Designing a nanobody against a bacterial plasmid maintenance system killer protein

The target, plasmid maintenance system killer: MHIGTFRHRGLKRLYEDDDGSLLPAGSVRKLKAILAALQFADNLSQVQTVPGWKLHPLRGGRKGQYSITVTGNWRVTFTFKGNVVTDLNFEDYH

The starting nanobody, numbered sequentially along its chain: DVQLVESGGGSVQAGGSLRLSCAASGKIRRIIIAGWFRQAPGKEREGVAAGTPGERLTYYADSVKGRFTVSLDNAENTVYLQMNSLKPEDTALYYCAARILEPGYYYPSGAKMYWGQGTQVTVSS

Modelled complex:
Amino acid sequence: MHIGTFRHRGLKRLYEDDDGSLLPAGSVRKLKAILAALQFADNLSQVQTVPGWKLHPLRGGRKGQYSITVTGNWRVTFTFKGNVVTDLNFEDYH
Amino acid sequence: DVQLVESGGGSVQAGGSLRLSCAASGKIRRIIIAGWFRQAPGKEREGVAAGTPGERLTYYADSVKGRFTVSLDNAENTVYLQMNSLKPEDTALYYCAARILEPGYYYPSGAKMYWGQGTQVTVSS
Repeated sequence: MHIGTFRHRGLKRLYEDDDGSLLPAGSVRKLKAILAALQFADNLSQVQTVPGWKLHPLRGGRKGQYSITVTGNWRVTFTFKGNVVTDLNFEDYH
Repeated sequence: DVQLVESGGGSVQAGGSLRLSCAASGKIRRIIIAGWFRQAPGKEREGVAAGTPGERLTYYADSVKGRFTVSLDNAENTVYLQMNSLKPEDTALYYCAARILEPGYYYPSGAKMYWGQGTQVTVSS
């Protein structure tokens, strides 16, 4: 898979510059692991097998997006099309 | 100029072990994400394993889980793949890949993705 675009500035800085300063310190290690998996896995089904990440598609107005659990209510979300991960975001999920 | 050079490939019988190395050279501030891909003849390139410095949470393809271990030595800027219990279907050209942060502040980005030339692994039954 290929990582294309980011919605979240802090996640972009972590990916491009190894700069976790705009992210919760306790989440930086798992966010790096998620980015590594998205970069090196061939498809989402291989990422879906990671325990505790709970990778799943979103519904309704967010159809076409996917979610990975980081901690508590916090999620990494993204769009996946043509083997490209886009609109990567780190958000509080209500 | 950053370069990745793989070594440690070769021929081994099924059930054997190999350790691949990937040395990064050039202007390197930090390796951010590193891992391995492989390509067998007539097949598409596939992801094998990936990790980050000091992380317990790493990615492994299902076909290699429990047999392969990726690791990164930050002091030596070297990425390793320990391959145990090798099978004939592991026969492939193995490529190292890494996102590497170079020193200095240049547009458009700090870290870039680099690829090695590949090292052949051949597993005979």

All structures and binding effects here come from computation, with none measured in the laboratory.

1. Q: What does A97D do in the binder's CDR3? A: It is predicted to diminish binding sharply. A97 rests against the target's F40, whereas the mutant has no reliable binding pose. Pressing a charge against an aromatic ring probably strips it of water without supplying a partner. The starting design remains the current lead.

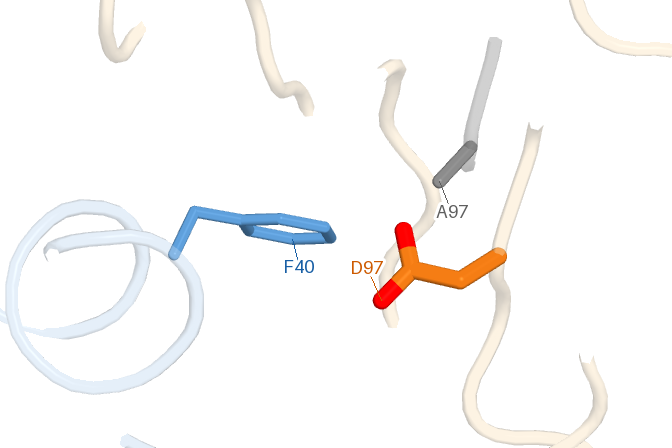
A97D beside the target's F40, with the old side chain in gray, the new one in orange and target residues in blue. Only one of the repeated predictions is pictured each time, with dashes for its possible hydrogen bonds; the discussion ignores those that don't recur across predictions.

2. Q: How does the charge reversal R99E fare in the same loop? A: Affinity is expected to fall. R99 lies against the target's Y15 and hydrogen-bonds to both its side chain and its backbone. E99 instead bonds to the target's H2 and Q39 in a different pose. Glutamate is shorter and cannot donate hydrogen bonds as arginine does, which may explain the loss of Y15. We keep R99.

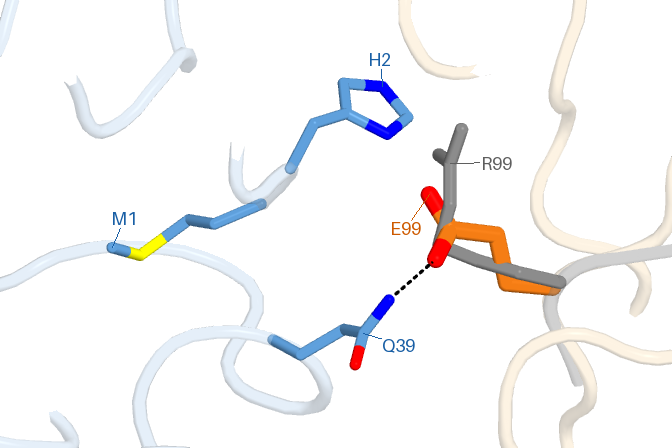
R99E with the target's M1, H2 and Q39, the old binder overlaid on the new pose.

3. Q: And A111H, further along CDR3? A: This change is expected to reduce affinity. A111 makes a backbone-to-backbone hydrogen bond with the target's E16. Histidine still bonds to E16, but the backbone pairing goes and the pose shifts. Perhaps its rigid, mostly uncharged ring offers too little in return. It is not kept.

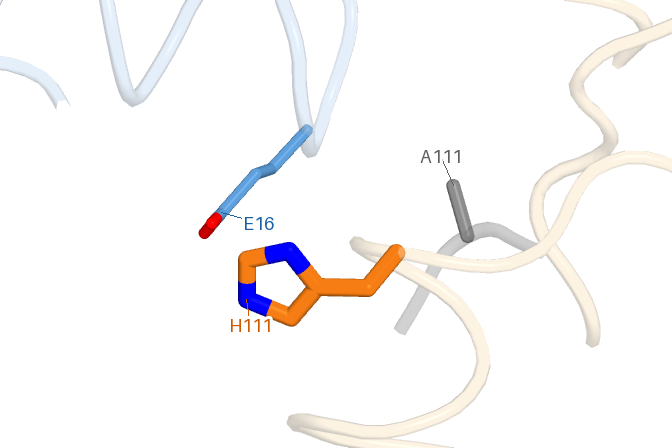
A111H with the target's E16, the old binder overlaid on the new pose.

4. Q: What follows from L101K, also in CDR3? A: The mutant is predicted to boost binding. Leucine offers only a nonpolar surface to the target's acidic D17. Lysine preserves that contact and adds a salt bridge, a likely source of the gain, while the binder's I32 also comes against D17. This becomes the current lead.

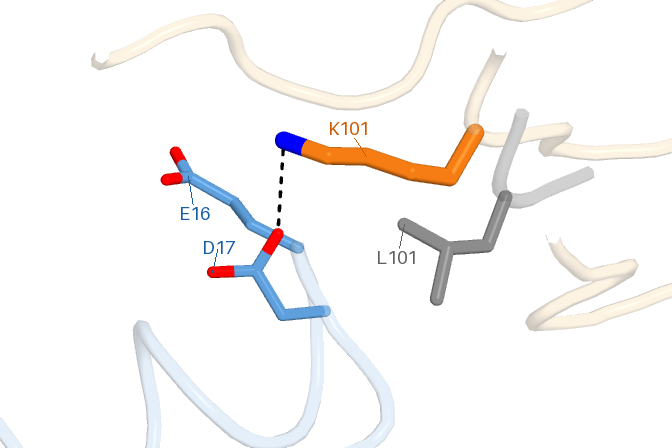
L101K with the target's E16 and D17.

5. Q: What happens with G35A+T52P, in CDR1 and CDR2? A: A large loss of affinity is expected. In the current lead, G35 just grazes the target's F40 and T52 leans on the target's K32, but the mutant finds no dependable pose. Alanine might crowd F40, or proline might distort CDR2; the pair cannot tell us which. Neither change is kept.

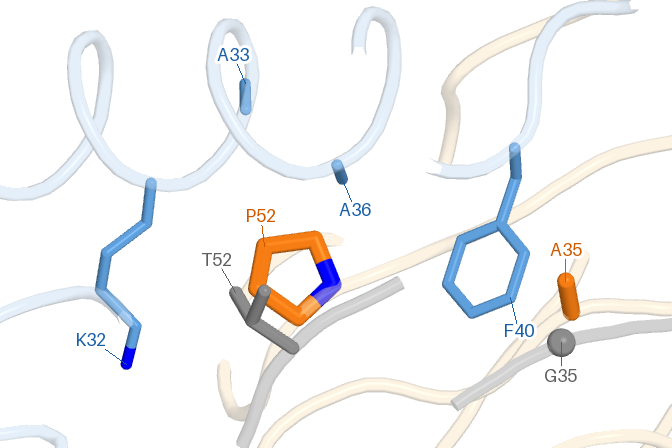
T52P and G35A with the target's K32, A33, A36 and F40.

6. Q: How about I32F+G110K, in CDR1 and CDR3? A: Together they are predicted to boost binding. The binder's I32 touches the target's E16, D17 and D18, while F32 sits against Y15 and D18. G110 hardly reaches the target's E16, but K110 forms a salt bridge with it. Nearby, the binder's K101 trades its salt bridge for a hydrogen bond to the backbone of D17, and I33 loses some packing. Aromatic contact and charge pairing could each help, so neither change earns the credit alone. Both enter the current lead.

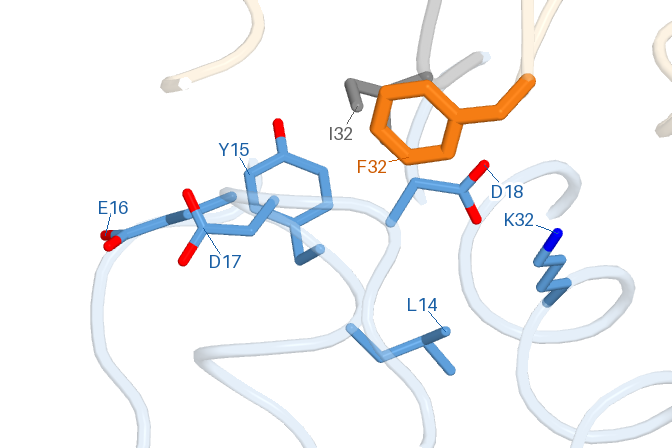
I32F with the target's L14, Y15, E16, D17, D18 and K32.

7. Q: What is the effect of M113F in CDR3? A: Predicted binding stays about the same. Methionine and phenylalanine both lie against the target's Q39 and F40, suggesting that either large nonpolar side chain covers this patch adequately. The current lead keeps M113.

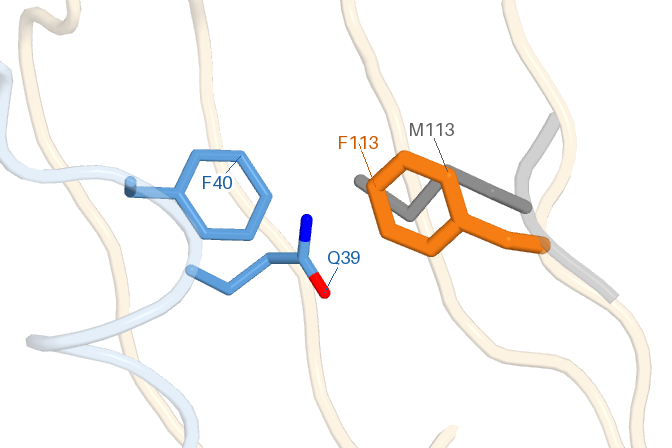
M113F with the target's Q39 and F40.

8. Q: Where does I33V, in CDR1, take us? A: It is expected to reduce affinity greatly. Valine touches the same target residues as isoleucine, A36 and F40, so the direct contacts do not explain the size of the loss. Elsewhere, the binder's A50 leaves the target's A36, and backbone bonds from K101 to D17 and A111 to E16 disappear, although K101 regains its salt bridge. Removing one carbon may loosen the surrounding fit. I33 stays.

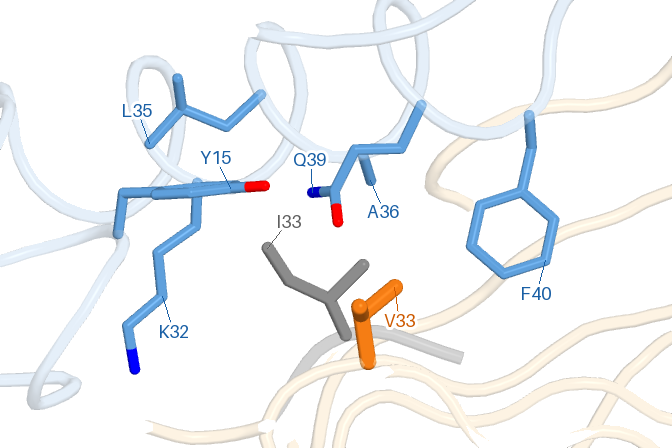
I33V with the target's Y15, K32, L35, A36, Q39 and F40.

9. Q: What comes of Y107G in CDR3? A: Affinity is expected to be essentially unchanged. Neither tyrosine nor glycine has a lasting contact with the target, which plausibly explains why a whole ring can go unmissed. The current lead stands.

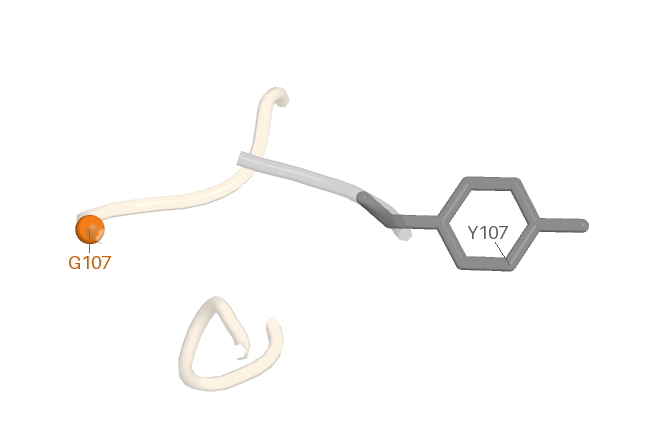
Y107G, with the old binder overlaid on the new pose and no target residue near enough to draw.

10. Q: What about G35V+Y59Q, in CDR1 and CDR2? A: This pair is predicted to diminish binding severely. The binder's Y59 spreads across the target's A37, F40, A41 and Q46 and hydrogen-bonds to Q46, while G35 sits at the edge of F40. No convincing pose emerges for the mutant. Glutamine lacks tyrosine's broad face, and valine adds bulk near F40, so either could be responsible. Both are set aside.

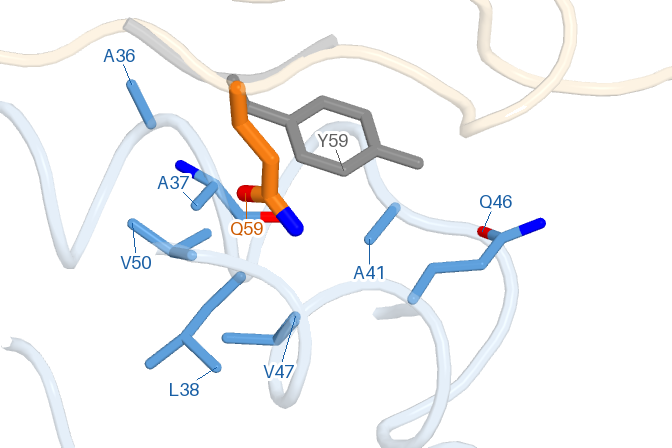
Y59Q with the target's A36, A37, L38, A41, Q46, V47 and V50, the mutant overlaid on the earlier design's pose.

11. Q: How does G54R play out in CDR2? A: It is expected to reduce affinity. G54 hydrogen-bonds through its backbone to the target's R29. Arginine instead forms a salt bridge with the target's D18, but also approaches the positive K32 there. The binder's E55 takes over the backbone bond while losing its salt bridge to R29, and F32 leaves the target's Y15. Repulsion and rearrangement seem to outweigh the new charge pair, and G54 is retained.

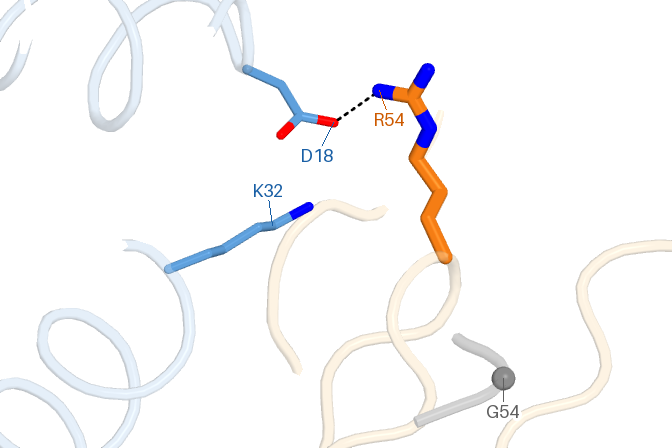
G54R with the target's D18 and K32, the old binder overlaid on the new pose.

12. Q: What does G35Y do on its own in CDR1? A: Predicted binding drops steeply. Glycine only brushes the target's F40, and with tyrosine in its place the complex has no well-defined pose. That light contact may mark space that F40 needs, which a second ring would fill. We keep glycine.

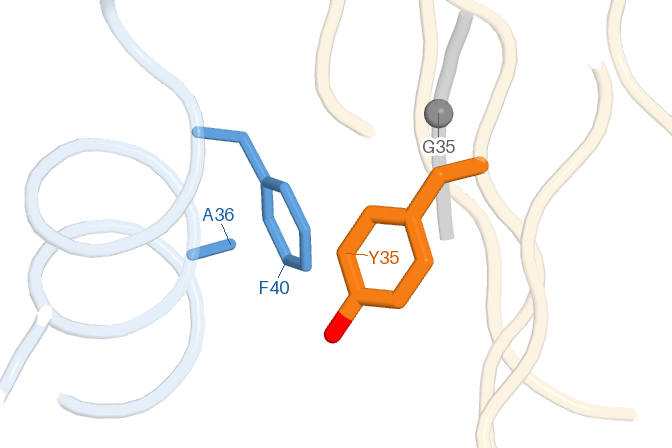
G35Y with the target's A36 and F40.

13. Q: What results from P103E in CDR3? A: It is expected to enhance affinity. Neither residue touches the target consistently, so contacts do not account for the gain. Replacing a rigid proline might let the loop settle differently, but that is conjecture. The mutant becomes the current lead.

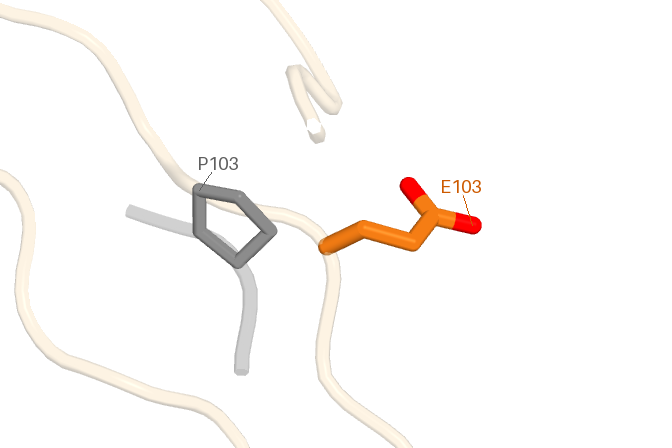
P103E, with the old binder overlaid on the new pose and no target residue near enough to draw.

14. Q: How do two CDR1 changes, F32Y+G35N, behave together? A: They are predicted to diminish binding drastically. In the current lead, F32 contacts the target's Y15, D18 and K32, and G35 skims F40. The mutant yields no trustworthy pose. Crowding by asparagine would fit the earlier results at position 35, though the added hydroxyl at position 32 has not been tested alone. Neither goes forward.

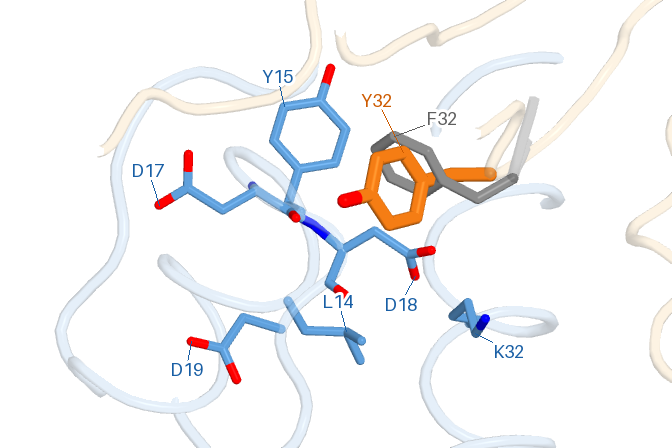
F32Y with the target's L14, Y15, D17, D18, D19 and K32, the mutant overlaid on the earlier design's pose.

15. Q: What does A111R bring to CDR3? A: This mutant is predicted to boost binding. Alanine's backbone bond to the target's E16 gives way to arginine lying along E16 and forming a salt bridge with D17. The binder's E55 also gains contact with the target's R29. Histidine gave up the same backbone bond in an earlier design, but arginine's reach and full positive charge apparently repay the loss. R111 joins the current lead.

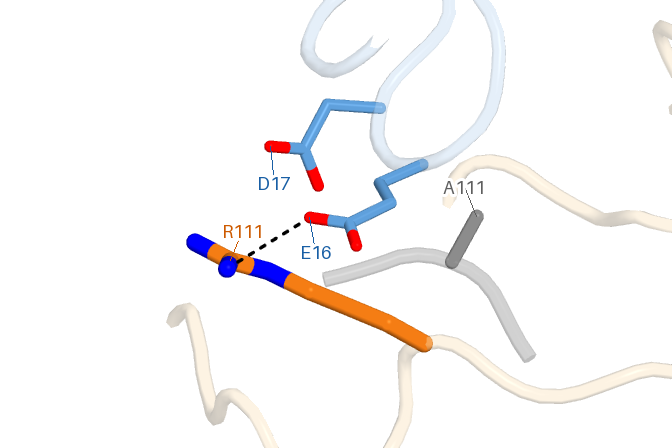
A111R with the target's E16 and D17.

16. Q: And G35S, in CDR1? A: It is expected to reduce affinity substantially. Serine, like glycine, scarcely meets the target's F40, yet the binder's A97 loses its contact with that ring, while I33 gains one with the target's Y15. Even a small side chain here seems to unsettle the packing around F40, consistent with every other mutant at this position. The current lead is unchanged.

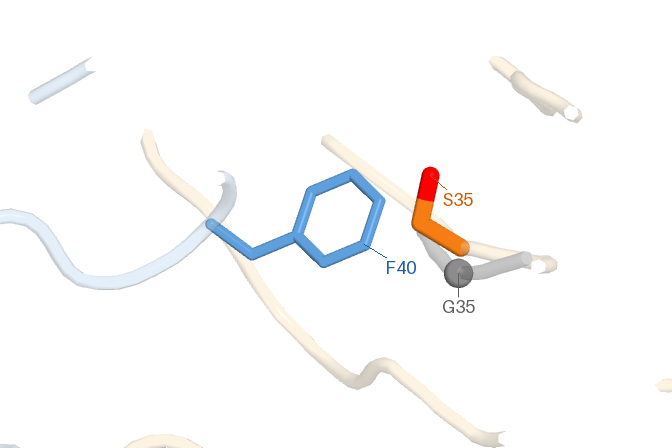
G35S with the target's F40.

The best design overall carries I32F+L101K+P103E+G110K+A111R. It has a confidently modelled interface and is predicted to bind far more strongly than the starting nanobody.

Its sequence: DVQLVESGGGSVQAGGSLRLSCAASGKIRRIFIAGWFRQAPGKEREGVAAGTPGERLTYYADSVKGRFTVSLDNAENTVYLQMNSLKPEDTALYYCAARIKEEGYYYPSKRKMYWGQGTQVTVSS

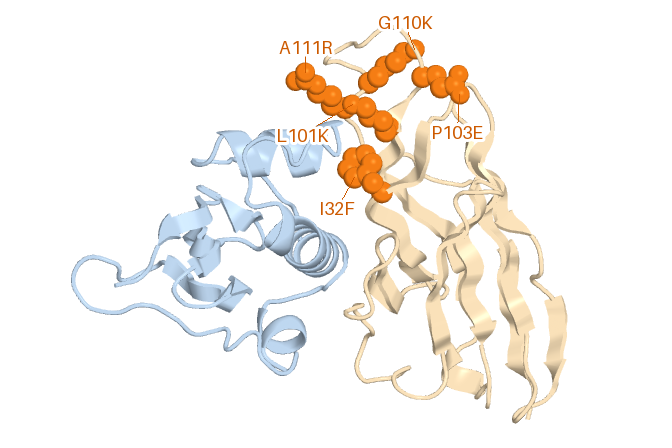
The whole final complex, with the target in pale blue, the binder in pale orange and side chains that differ from the start as orange spheres.

What, then, does this target want from a binder? The predictions favor a close, largely nonpolar fit around its A36 and F40, supplied by the binder's I33, F37, A50, Y59, A97 and M113. Position 33 does best with isoleucine, position 35 with glycine and position 97 with alanine, while 113 accepts methionine or phenylalanine.

At the target's Y15 and the acidic stretch from E16 to D18, the predictions favor long, positive side chains. The binder's R99 holds Y15, K101 and R111 engage D17, and R30 pairs with D18. F32 and K110 are supported only as a pair, and K110's salt bridge is not among the final design's contacts. E103 is favored for reasons the contacts leave open.

The changes to avoid, by these predictions, are acidic residues at the binder's 97 or 99, a shorter side chain at 33, histidine at 111, arginine at 54 near the target's K32, and any added bulk at 35.